Researcher: The target is a macro domain-containing protein from Bacillota.

Target sequence: MPADVIVNAANTTLLGGGGVDGAIHQAAGPELLEACRKLNGCKTGEAKITEAYNLTNAKYIIHTVGPVYSGAPTDPILLGSCYQKSLDLALAHGCERIAFPSISTGVYGYPLEEAAVVALSATLEWLERHPDAELTISYCCYKPAEREAYEKAFRQCNLIS

Starting minibinder: MYEVRISDEIDEEDERLVRELLEAMRELGDPTAIALSIRRPRRRRRRRGRRRLRIYLYDIDLR

Co-folded model of the target and the binder:
């Protein structure tokens, strides 16, 4: 059976937080926190993988840590790495589907339009390097502003008219 | 370089995963959610040229 994976926008401790991270921990149940303790944190721009526990329509959760936005030129590099490292893990674990939230755009302050362009650009670069990958990559937009940002980014990357 | 097609039909398995994530985030705000998906079509027998990307734009009812 093909494995499906949800991405969590985590912090460097991997021990939970607010926003997306808190919501995922609450939905997955308390065993997720225990699994995350065993990972011993995760650096910004990196990703680690766990079981999905009570998120029964996913096999795995990938925990990735986006940058706290500062406007520095490293911000898009680190954010892009979150997407590409998550895609690497999904491929390595035989996943057919991956779903991303918007990373770094909550309290971490990454501007939505810039973050969406980074997400799509990093994904397209990854797809070019993995021409045989058969992975469905979804971006889950919860807020209207996120939706608008991703649609604009799709046009800027020439994915839609 | 990709050729893009927009589809108005969602794959049930794709929707199931997207719903899992959006339902987990439901308590964060407004239930009007949408997903944007990139899919590379599966390779068929011998095919000439690059495989196309399909873009799905769909609303998810989080009632």
């Amino acid at each position: 059976m093909p494995a499906d994976v949800i991405v969590n926008a985590a912090n460097t401790t991997l021990l939970g937080g607010g926003g997306v991270d808190g919501a995922i921990h609450q939905a997955a149940g308390p065993e997720l926190l225990e699994a995350c303790r065993k990972l011993n944190g995760c650096k910004t721009g990196e990703a680690k993988i766990t079981e999905a526990y009570n998120l029964t329509n996913a096999k795995y959760i990938i925990h990735t840590v986006g940058p706290v936005y500062s406007g520095a030129p490293t911000d898009p590099i680190l954010l892009g790495s979150c997407y590409q490292k998550s895609l690497d893990l999904a491929l390595a674990h035989g996943c057919e589907r991956i779903a991303f939230p918007s990373i770094s755009t909550g309290v971490y302050g990454y501007p939505l339009e810039e973050a969406a362009v980074v997400a799509l650009s990093a994904t397209l670069e990854w797809l070019e390097r993995h021409p045989d990958a058969e992975l469905t990559i979804s971006y889950c937009c919860y807020k209207p502003a996120e939706r608008e940002a991703y649609e604009k980014a799709f046009r800027q990357c020439n994915l839609i008219s | 370089m990709y050729e893009v097609r927009i589809s108005d039909e969602i794959d049930e398995e794709d929707e199931r995963l997207v719903r899992e994530l959006l339902e987990a985030m439901r308590e964060l705000g407004d239930p009007t959610a949408i997903a944007l998906s990139i899919r590379r079509p599966r390779r068929r027998r011998r095919r000439r040229g690059r495989r196309r990307l399909r873009i799905y734009l769909y609303d998810i009812d989080l009632r």

Modeller: All structures and binding effects here are computed predictions, with no experimental measurements behind them.

Researcher: What does Arg42Pro do in the binder?

Modeller: It is predicted to be harmless. Arg42, in a loop, forms a salt bridge with the target's Glu134, which proline only grazes. That charge pair appears dispensable, and the starting design remains the reference.

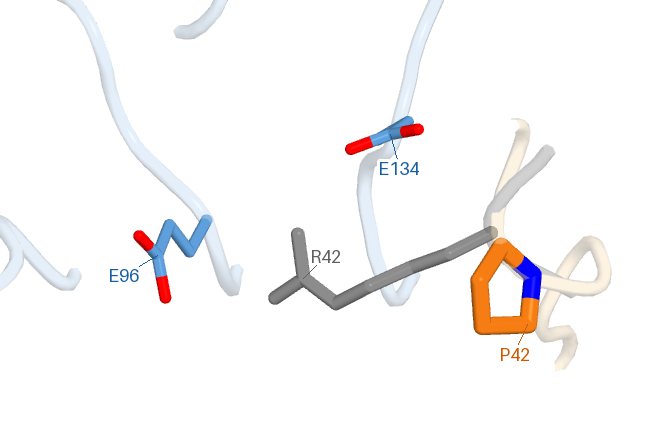
Arg42Pro near target Glu96 and Glu134, with the old side chain gray, the new one orange and target residues blue. Here and below, any dashes link polar atoms that lie close in one sampled model; the description keeps to bonds found in a majority of the models.

Researcher: And Gly29Phe, in another loop?

Modeller: This variant is predicted to bind more weakly and is dropped. The new ring rests against target Tyr142, which glycine hardly reaches, but binder Leu28 loses contact with target Val20. The loop may need glycine's flexibility more than an extra aromatic contact.

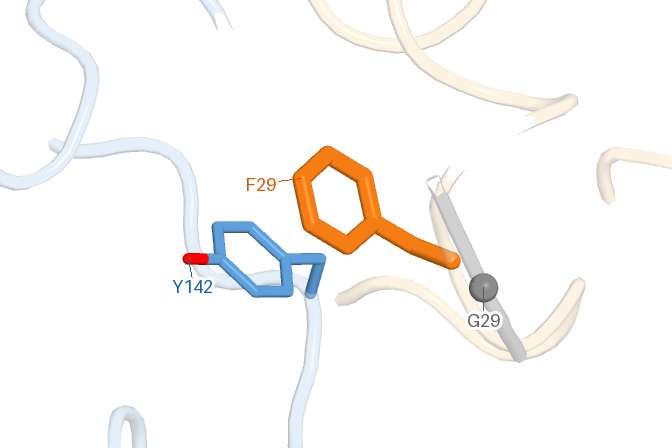
Gly29Phe beside target Tyr142.

Researcher: What about its neighbour, Leu28Asp?

Modeller: Predicted affinity is higher, and this becomes the reference. Leucine lies against the target's Gly19, Val20 and Ala23, whereas aspartate just brushes Tyr142. The binder shifts: its Leu22 and Glu27 make new contacts with target Tyr142, and its Asp14 hydrogen-bonds to target Thr136, while Tyr2 and Val4 lose hydrophobic contacts. The benefit may come from this repositioning, since the aspartate itself touches so little.

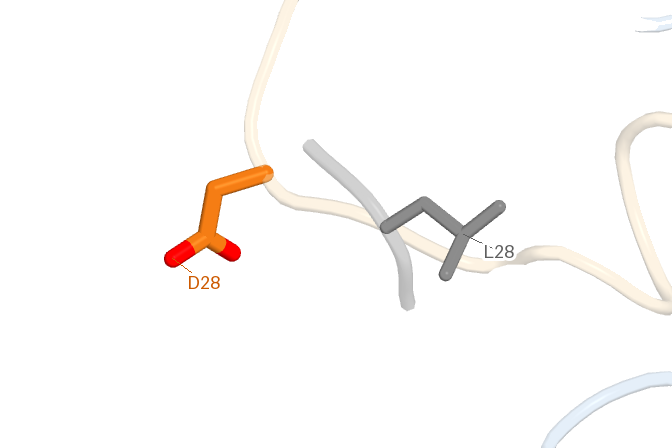
Leu28Asp, with the old binder laid onto the new pose and no target residue close enough to draw.

Researcher: How does Ala24Leu fare in the helix?

Modeller: Predicted affinity is about the same, so the reference stays. Leucine fits against target Ala23 and Ile24, which alanine scarcely meets. Elsewhere contacts are traded, including the loss of binder Arg26's hydrogen bond with target Tyr142, which may offset the added packing.

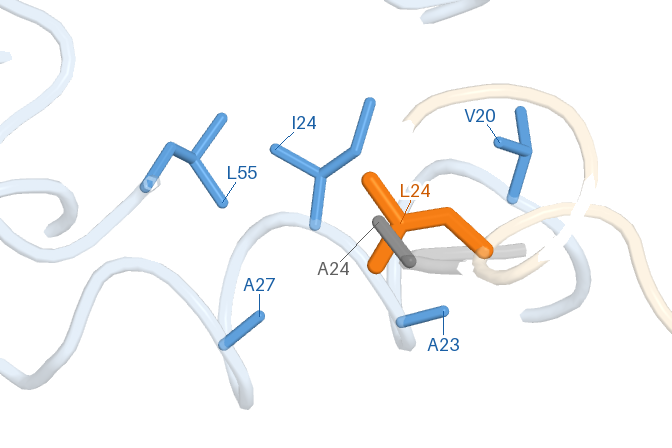
Ala24Leu among target Val20, Ala23, Ile24, Ala27 and Leu55.

Researcher: What happens with Glu20Gln, Asp30Arg and Ile34Thr together?

Modeller: The variant is predicted to bind more tightly, and all three are carried forward. In the helix, Gln20 keeps glutamate's contacts with target Leu55 and Asn57 and hydrogen-bonds to the backbone of Thr56 and Asn57. Loop residue Arg30 retains a hydrogen bond with target Tyr142 and adds packing against it and Pro144.

The pose shifts too. Ile34, in the second strand, pairs its backbone with target Tyr139, whereas Thr34 pairs with Cys141 and leans on Arg147. The strands may align better this way, but no single mutation can take the credit.

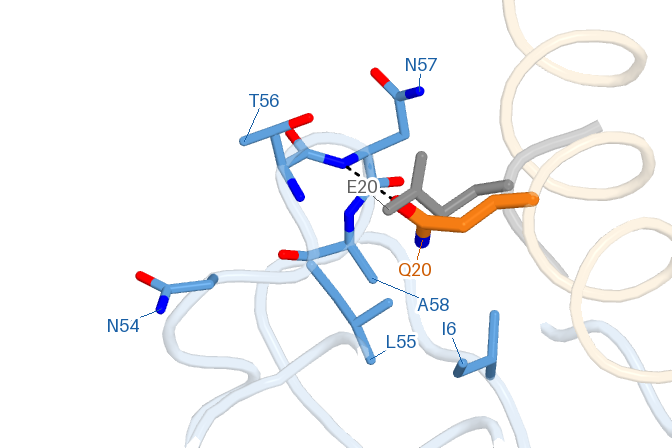
Glu20Gln beside target Leu55, Thr56 and Asn57.

Researcher: What does Arg51Gln do?

Modeller: It is predicted to be harmless but is not adopted. This loop arginine hydrogen-bonds to the backbone of target Pro131 and forms a salt bridge with Asp132. Glutamine keeps only a faint contact with Pro131, suggesting those bonds contribute little.

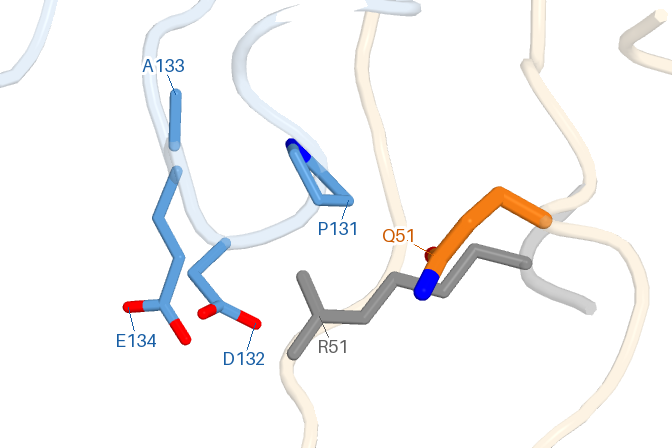
Arg51Gln near target Pro131, Asp132, Ala133 and Glu134.

Researcher: And Arg47Trp in the same loop?

Modeller: Predicted binding is essentially unchanged, as is the reference. Arginine's salt bridge to target Asp132 disappears, and tryptophan finds no lasting partner. Exposed charge pairs often add little because water competes for them, which may apply here.

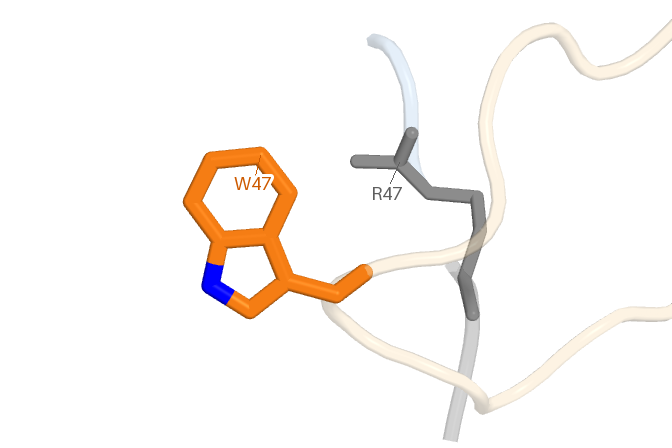
Arg47Trp, with the old binder laid onto the new pose and no target residue close enough to draw.

Researcher: What about Asp11Asn, just before the helix?

Modeller: The predicted effect is neutral, and Asp11 stays. Removing the charge reduces a salt bridge with target Arg97 to a marginal contact, while binder Arg39 gains contact with target Thr136. This bridge also seems optional.

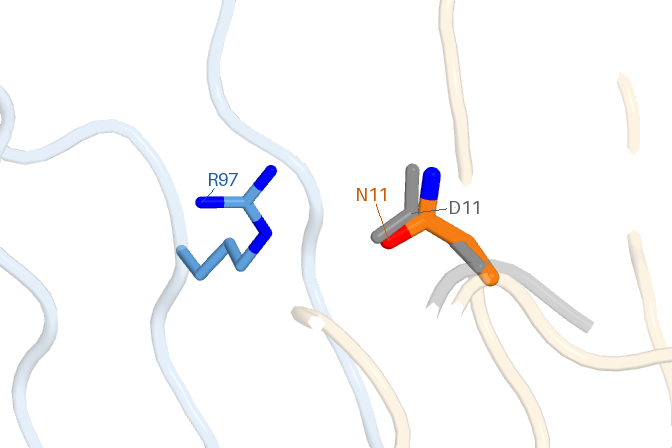
Asp11Asn beside target Arg97.

Researcher: How do Leu21Lys, Ser37Glu and Arg40Lys fare together?

Modeller: They are predicted to be very harmful and are rejected. The variant cannot be placed reliably, so its contacts are unknown. In the reference, helix residue Leu21 nestles against target Ala99, Phe100, Pro101 and Cys140, and strand residue Ser37 hydrogen-bonds to target Ser138. Loop residue Arg40 bonds to the target backbone at Leu127, His130 and Ala133. Burying lysine in a hydrophobic patch is a plausible cause, though any of the three could contribute.

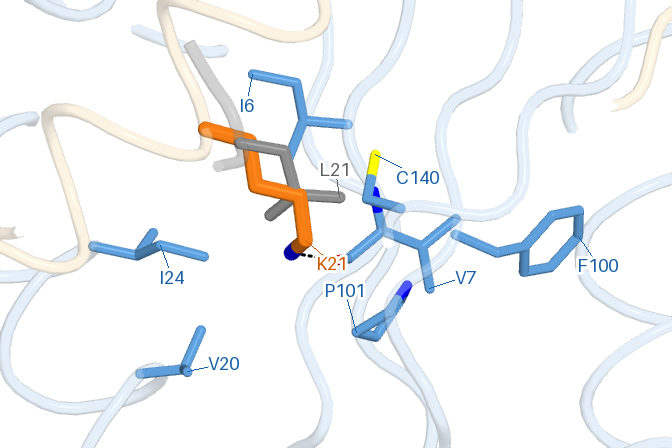
Leu21Lys among target Ile6, Val20, Ile24, Phe100, Pro101 and Cys140.

Researcher: What does Leu36Ile do in the second strand?

Modeller: Predicted affinity holds level, and Leu36 stays. Both residues pair their backbone with target Tyr139 and press against Tyr150 and Phe154. Either hydrophobic shape seems to suit this spot.

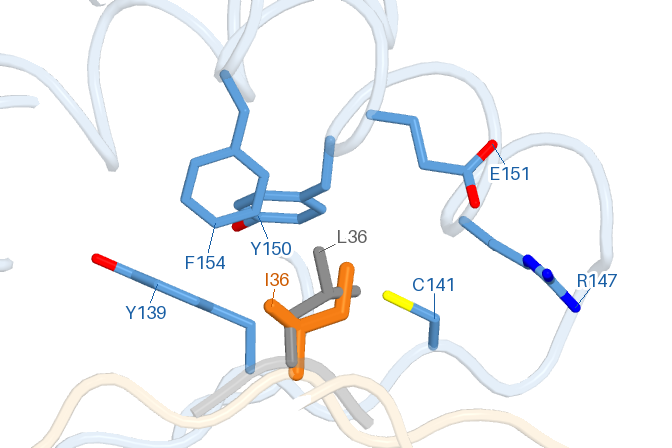
Leu36Ile near target Tyr139, Tyr150 and Phe154.

Researcher: And Tyr2Lys, near the amino terminus?

Modeller: It is predicted to be harmless, without displacing the reference. Tyrosine lies against target Leu124 and Leu159, while lysine only skims Asn158. Binder Arg51 gains a salt bridge with target Glu134, so either that compensates or the terminal packing matters little.

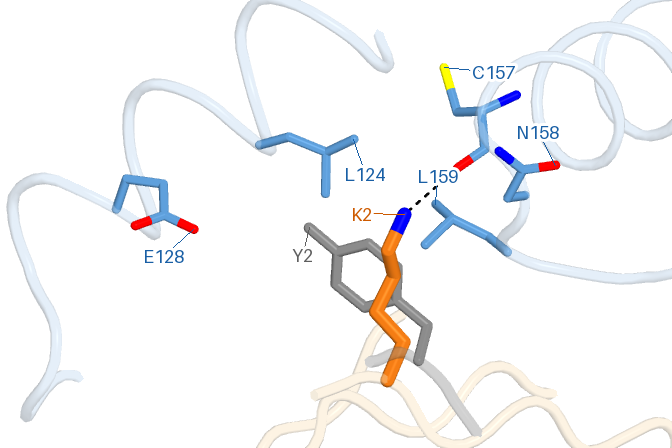
Tyr2Lys near target Leu124, Asn158 and Leu159.

Researcher: What about Ala35Arg, Arg39Asn and Arg40Trp?

Modeller: This variant is predicted to bind far more weakly and is discarded, with no dependable binding position emerging. In the reference's second strand, Ala35 hardly contacts target Tyr139, and Arg39 hydrogen-bonds to target Thr136. Tryptophan could not reproduce Arg40's network of bonds to the target backbone. Both variants that replace Arg40 fare badly, which hints that it matters, but neither isolates it.

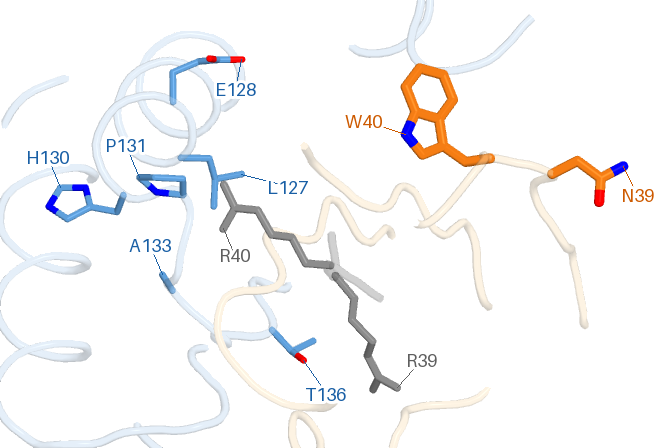
Arg40Trp and Arg39Asn laid onto the earlier pose, near target Leu127, His130, Pro131, Ala133 and Thr136.

Researcher: How does Thr32Asn fare?

Modeller: Predicted affinity hardly moves, so Thr32 stays. At the start of the second strand, both small polar residues make only glancing contact with target Tyr142, leaving little to gain or lose.

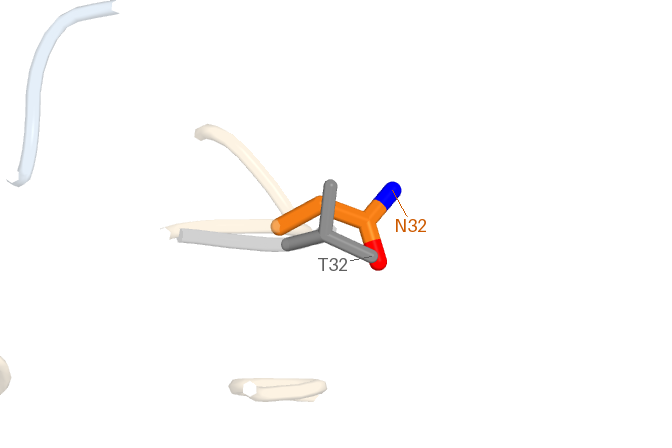
Thr32Asn, with no target residue close enough to draw.

Researcher: What does Asp14Thr do in the helix?

Modeller: It is predicted to be helpful and joins the reference. Aspartate's salt bridge with target Arg97 gives way to light contacts with Arg97, Thr136 and Ser138, and binder Arg51 loses its hydrogen bond to target Pro131. The contacts don't explain the gain. Perhaps a neutral side chain is easier to shield from water here.

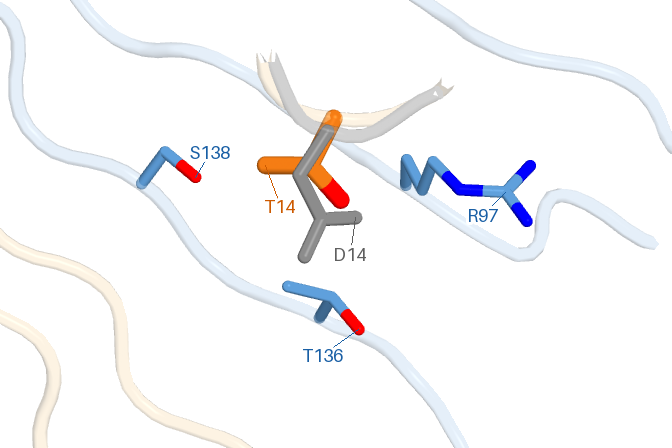
Asp14Thr near target Arg97, Thr136 and Ser138.

Researcher: And Arg51Gln on this reference?

Modeller: It is again predicted to be harmless, and again not adopted. Arginine now simply rests on target Pro131, and glutamine makes no persistent contact. The position appears peripheral in both backgrounds.

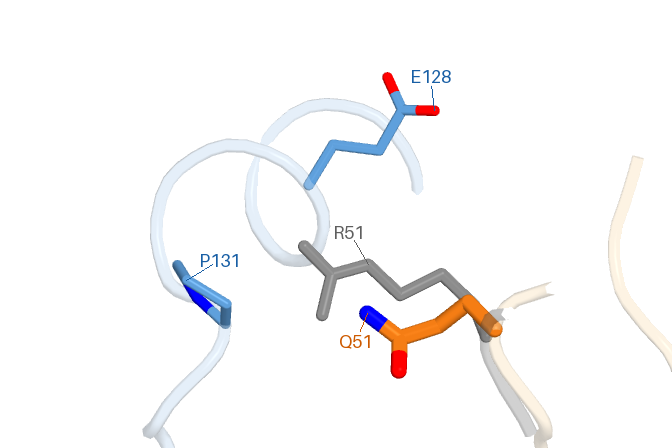
Arg51Gln near target Glu128 and Pro131.

Researcher: What about Ala33Leu in the second strand?

Modeller: Predicted affinity is lower, so Ala33 stays. Both side chains contact target Tyr142, but with leucine, binder Arg26 loses its packing there, and Glu27 and Asp28 lose their backbone hydrogen bonds to it. The extra bulk probably pushes the loop away from the tyrosine.

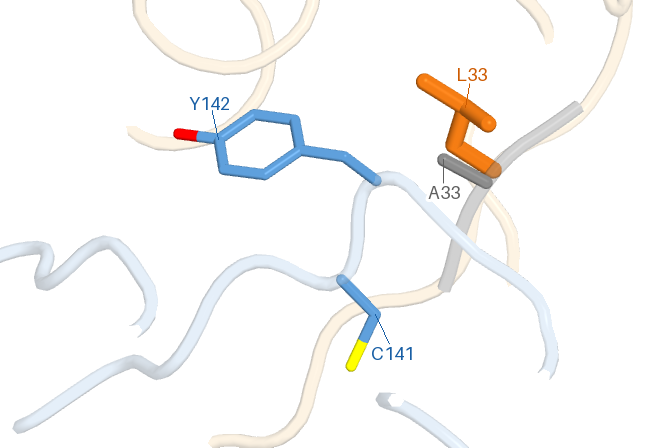
Ala33Leu beside target Cys141 and Tyr142.

Researcher: How do Ile6Met, Ile55Trp and Leu57Asn fare together?

Modeller: The variant is predicted to bind more weakly and is set aside. In the first strand, methionine loses isoleucine's contact with target Ile160. In the third, tryptophan still meets target Phe154, while asparagine trades leucine's packing against target Arg147 and Glu151 for a hydrogen bond to Glu151. Reduced nonpolar contact may be responsible, though the mutations cannot be separated.

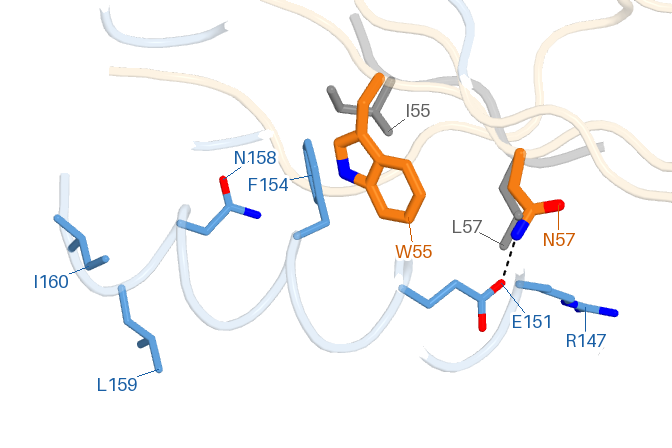
Ile55Trp and Leu57Asn near target Arg147, Glu151 and Phe154.

Researcher: And Glu27Gln, Ile38Val and Arg44Met?

Modeller: Together they are predicted to be harmless, and the reference stands. Loop residue Gln27 keeps the backbone hydrogen bond to target Tyr142, and loop position 44 has no steady partner either way. Val38 preserves strand pairing with target Ile137 but loses isoleucine's packing against Tyr139 and Phe154. The backbone bonds may matter more here than side-chain length.

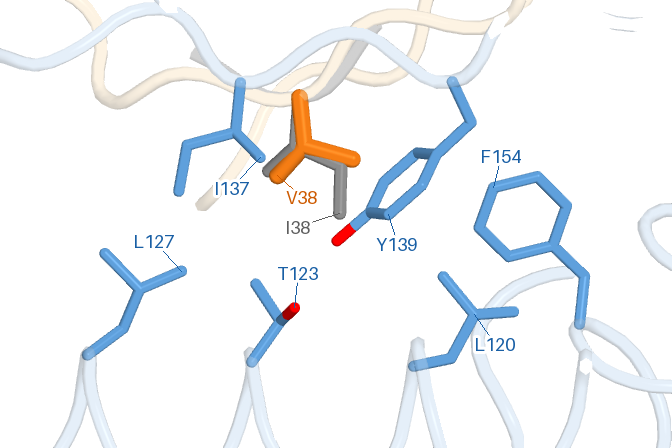
Ile38Val near target Ile137, Tyr139 and Phe154.

Researcher: Which design is best overall?

Modeller: The one carrying Asp14Thr, Glu20Gln, Leu28Asp, Asp30Arg and Ile34Thr. It is predicted to bind far more tightly than the starting design, with a confidently modelled interface.

Final sequence: MYEVRISDEIDEETERLVRQLLEAMREDGRPTATALSIRRPRRRRRRRGRRRLRIYLYDIDLR

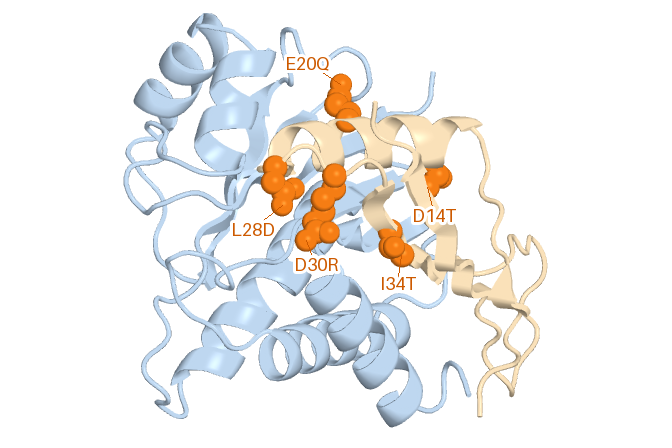
The final complex, with the target pale blue, the binder pale orange and side chains that differ from the start as orange spheres.

Researcher: What does this target want from a binder?

Modeller: The predictions favor a hydrophobic helix face beside a paired strand. Binder Leu17, Val18, Leu21, Leu22 and Met25 cover the patch around target Ala99, Pro101 and Cys140, with polar Gln20 bonding to the target backbone nearby. Binder positions 34, 36 and 38 pair with target Cys141, Tyr139 and Ile137. Branched hydrophobic residues suit 36 and 38, and Arg40 appears to secure the strand's far end.

The predictions also favor a loop that wraps target Tyr142 through binder residues 26 to 30, with aspartate over leucine at 28 and small side chains at 29 and 33. Threonine is preferred to aspartate at 14, while the salt bridges from 11, 42, 47 and 51 each look optional.

Avoid bulk at 29 and 33. On the weaker evidence of combined mutations, also avoid putting charge at 21, replacing Arg40 or disturbing the hydrophobic contacts of Ile6, Ile55 and Leu57.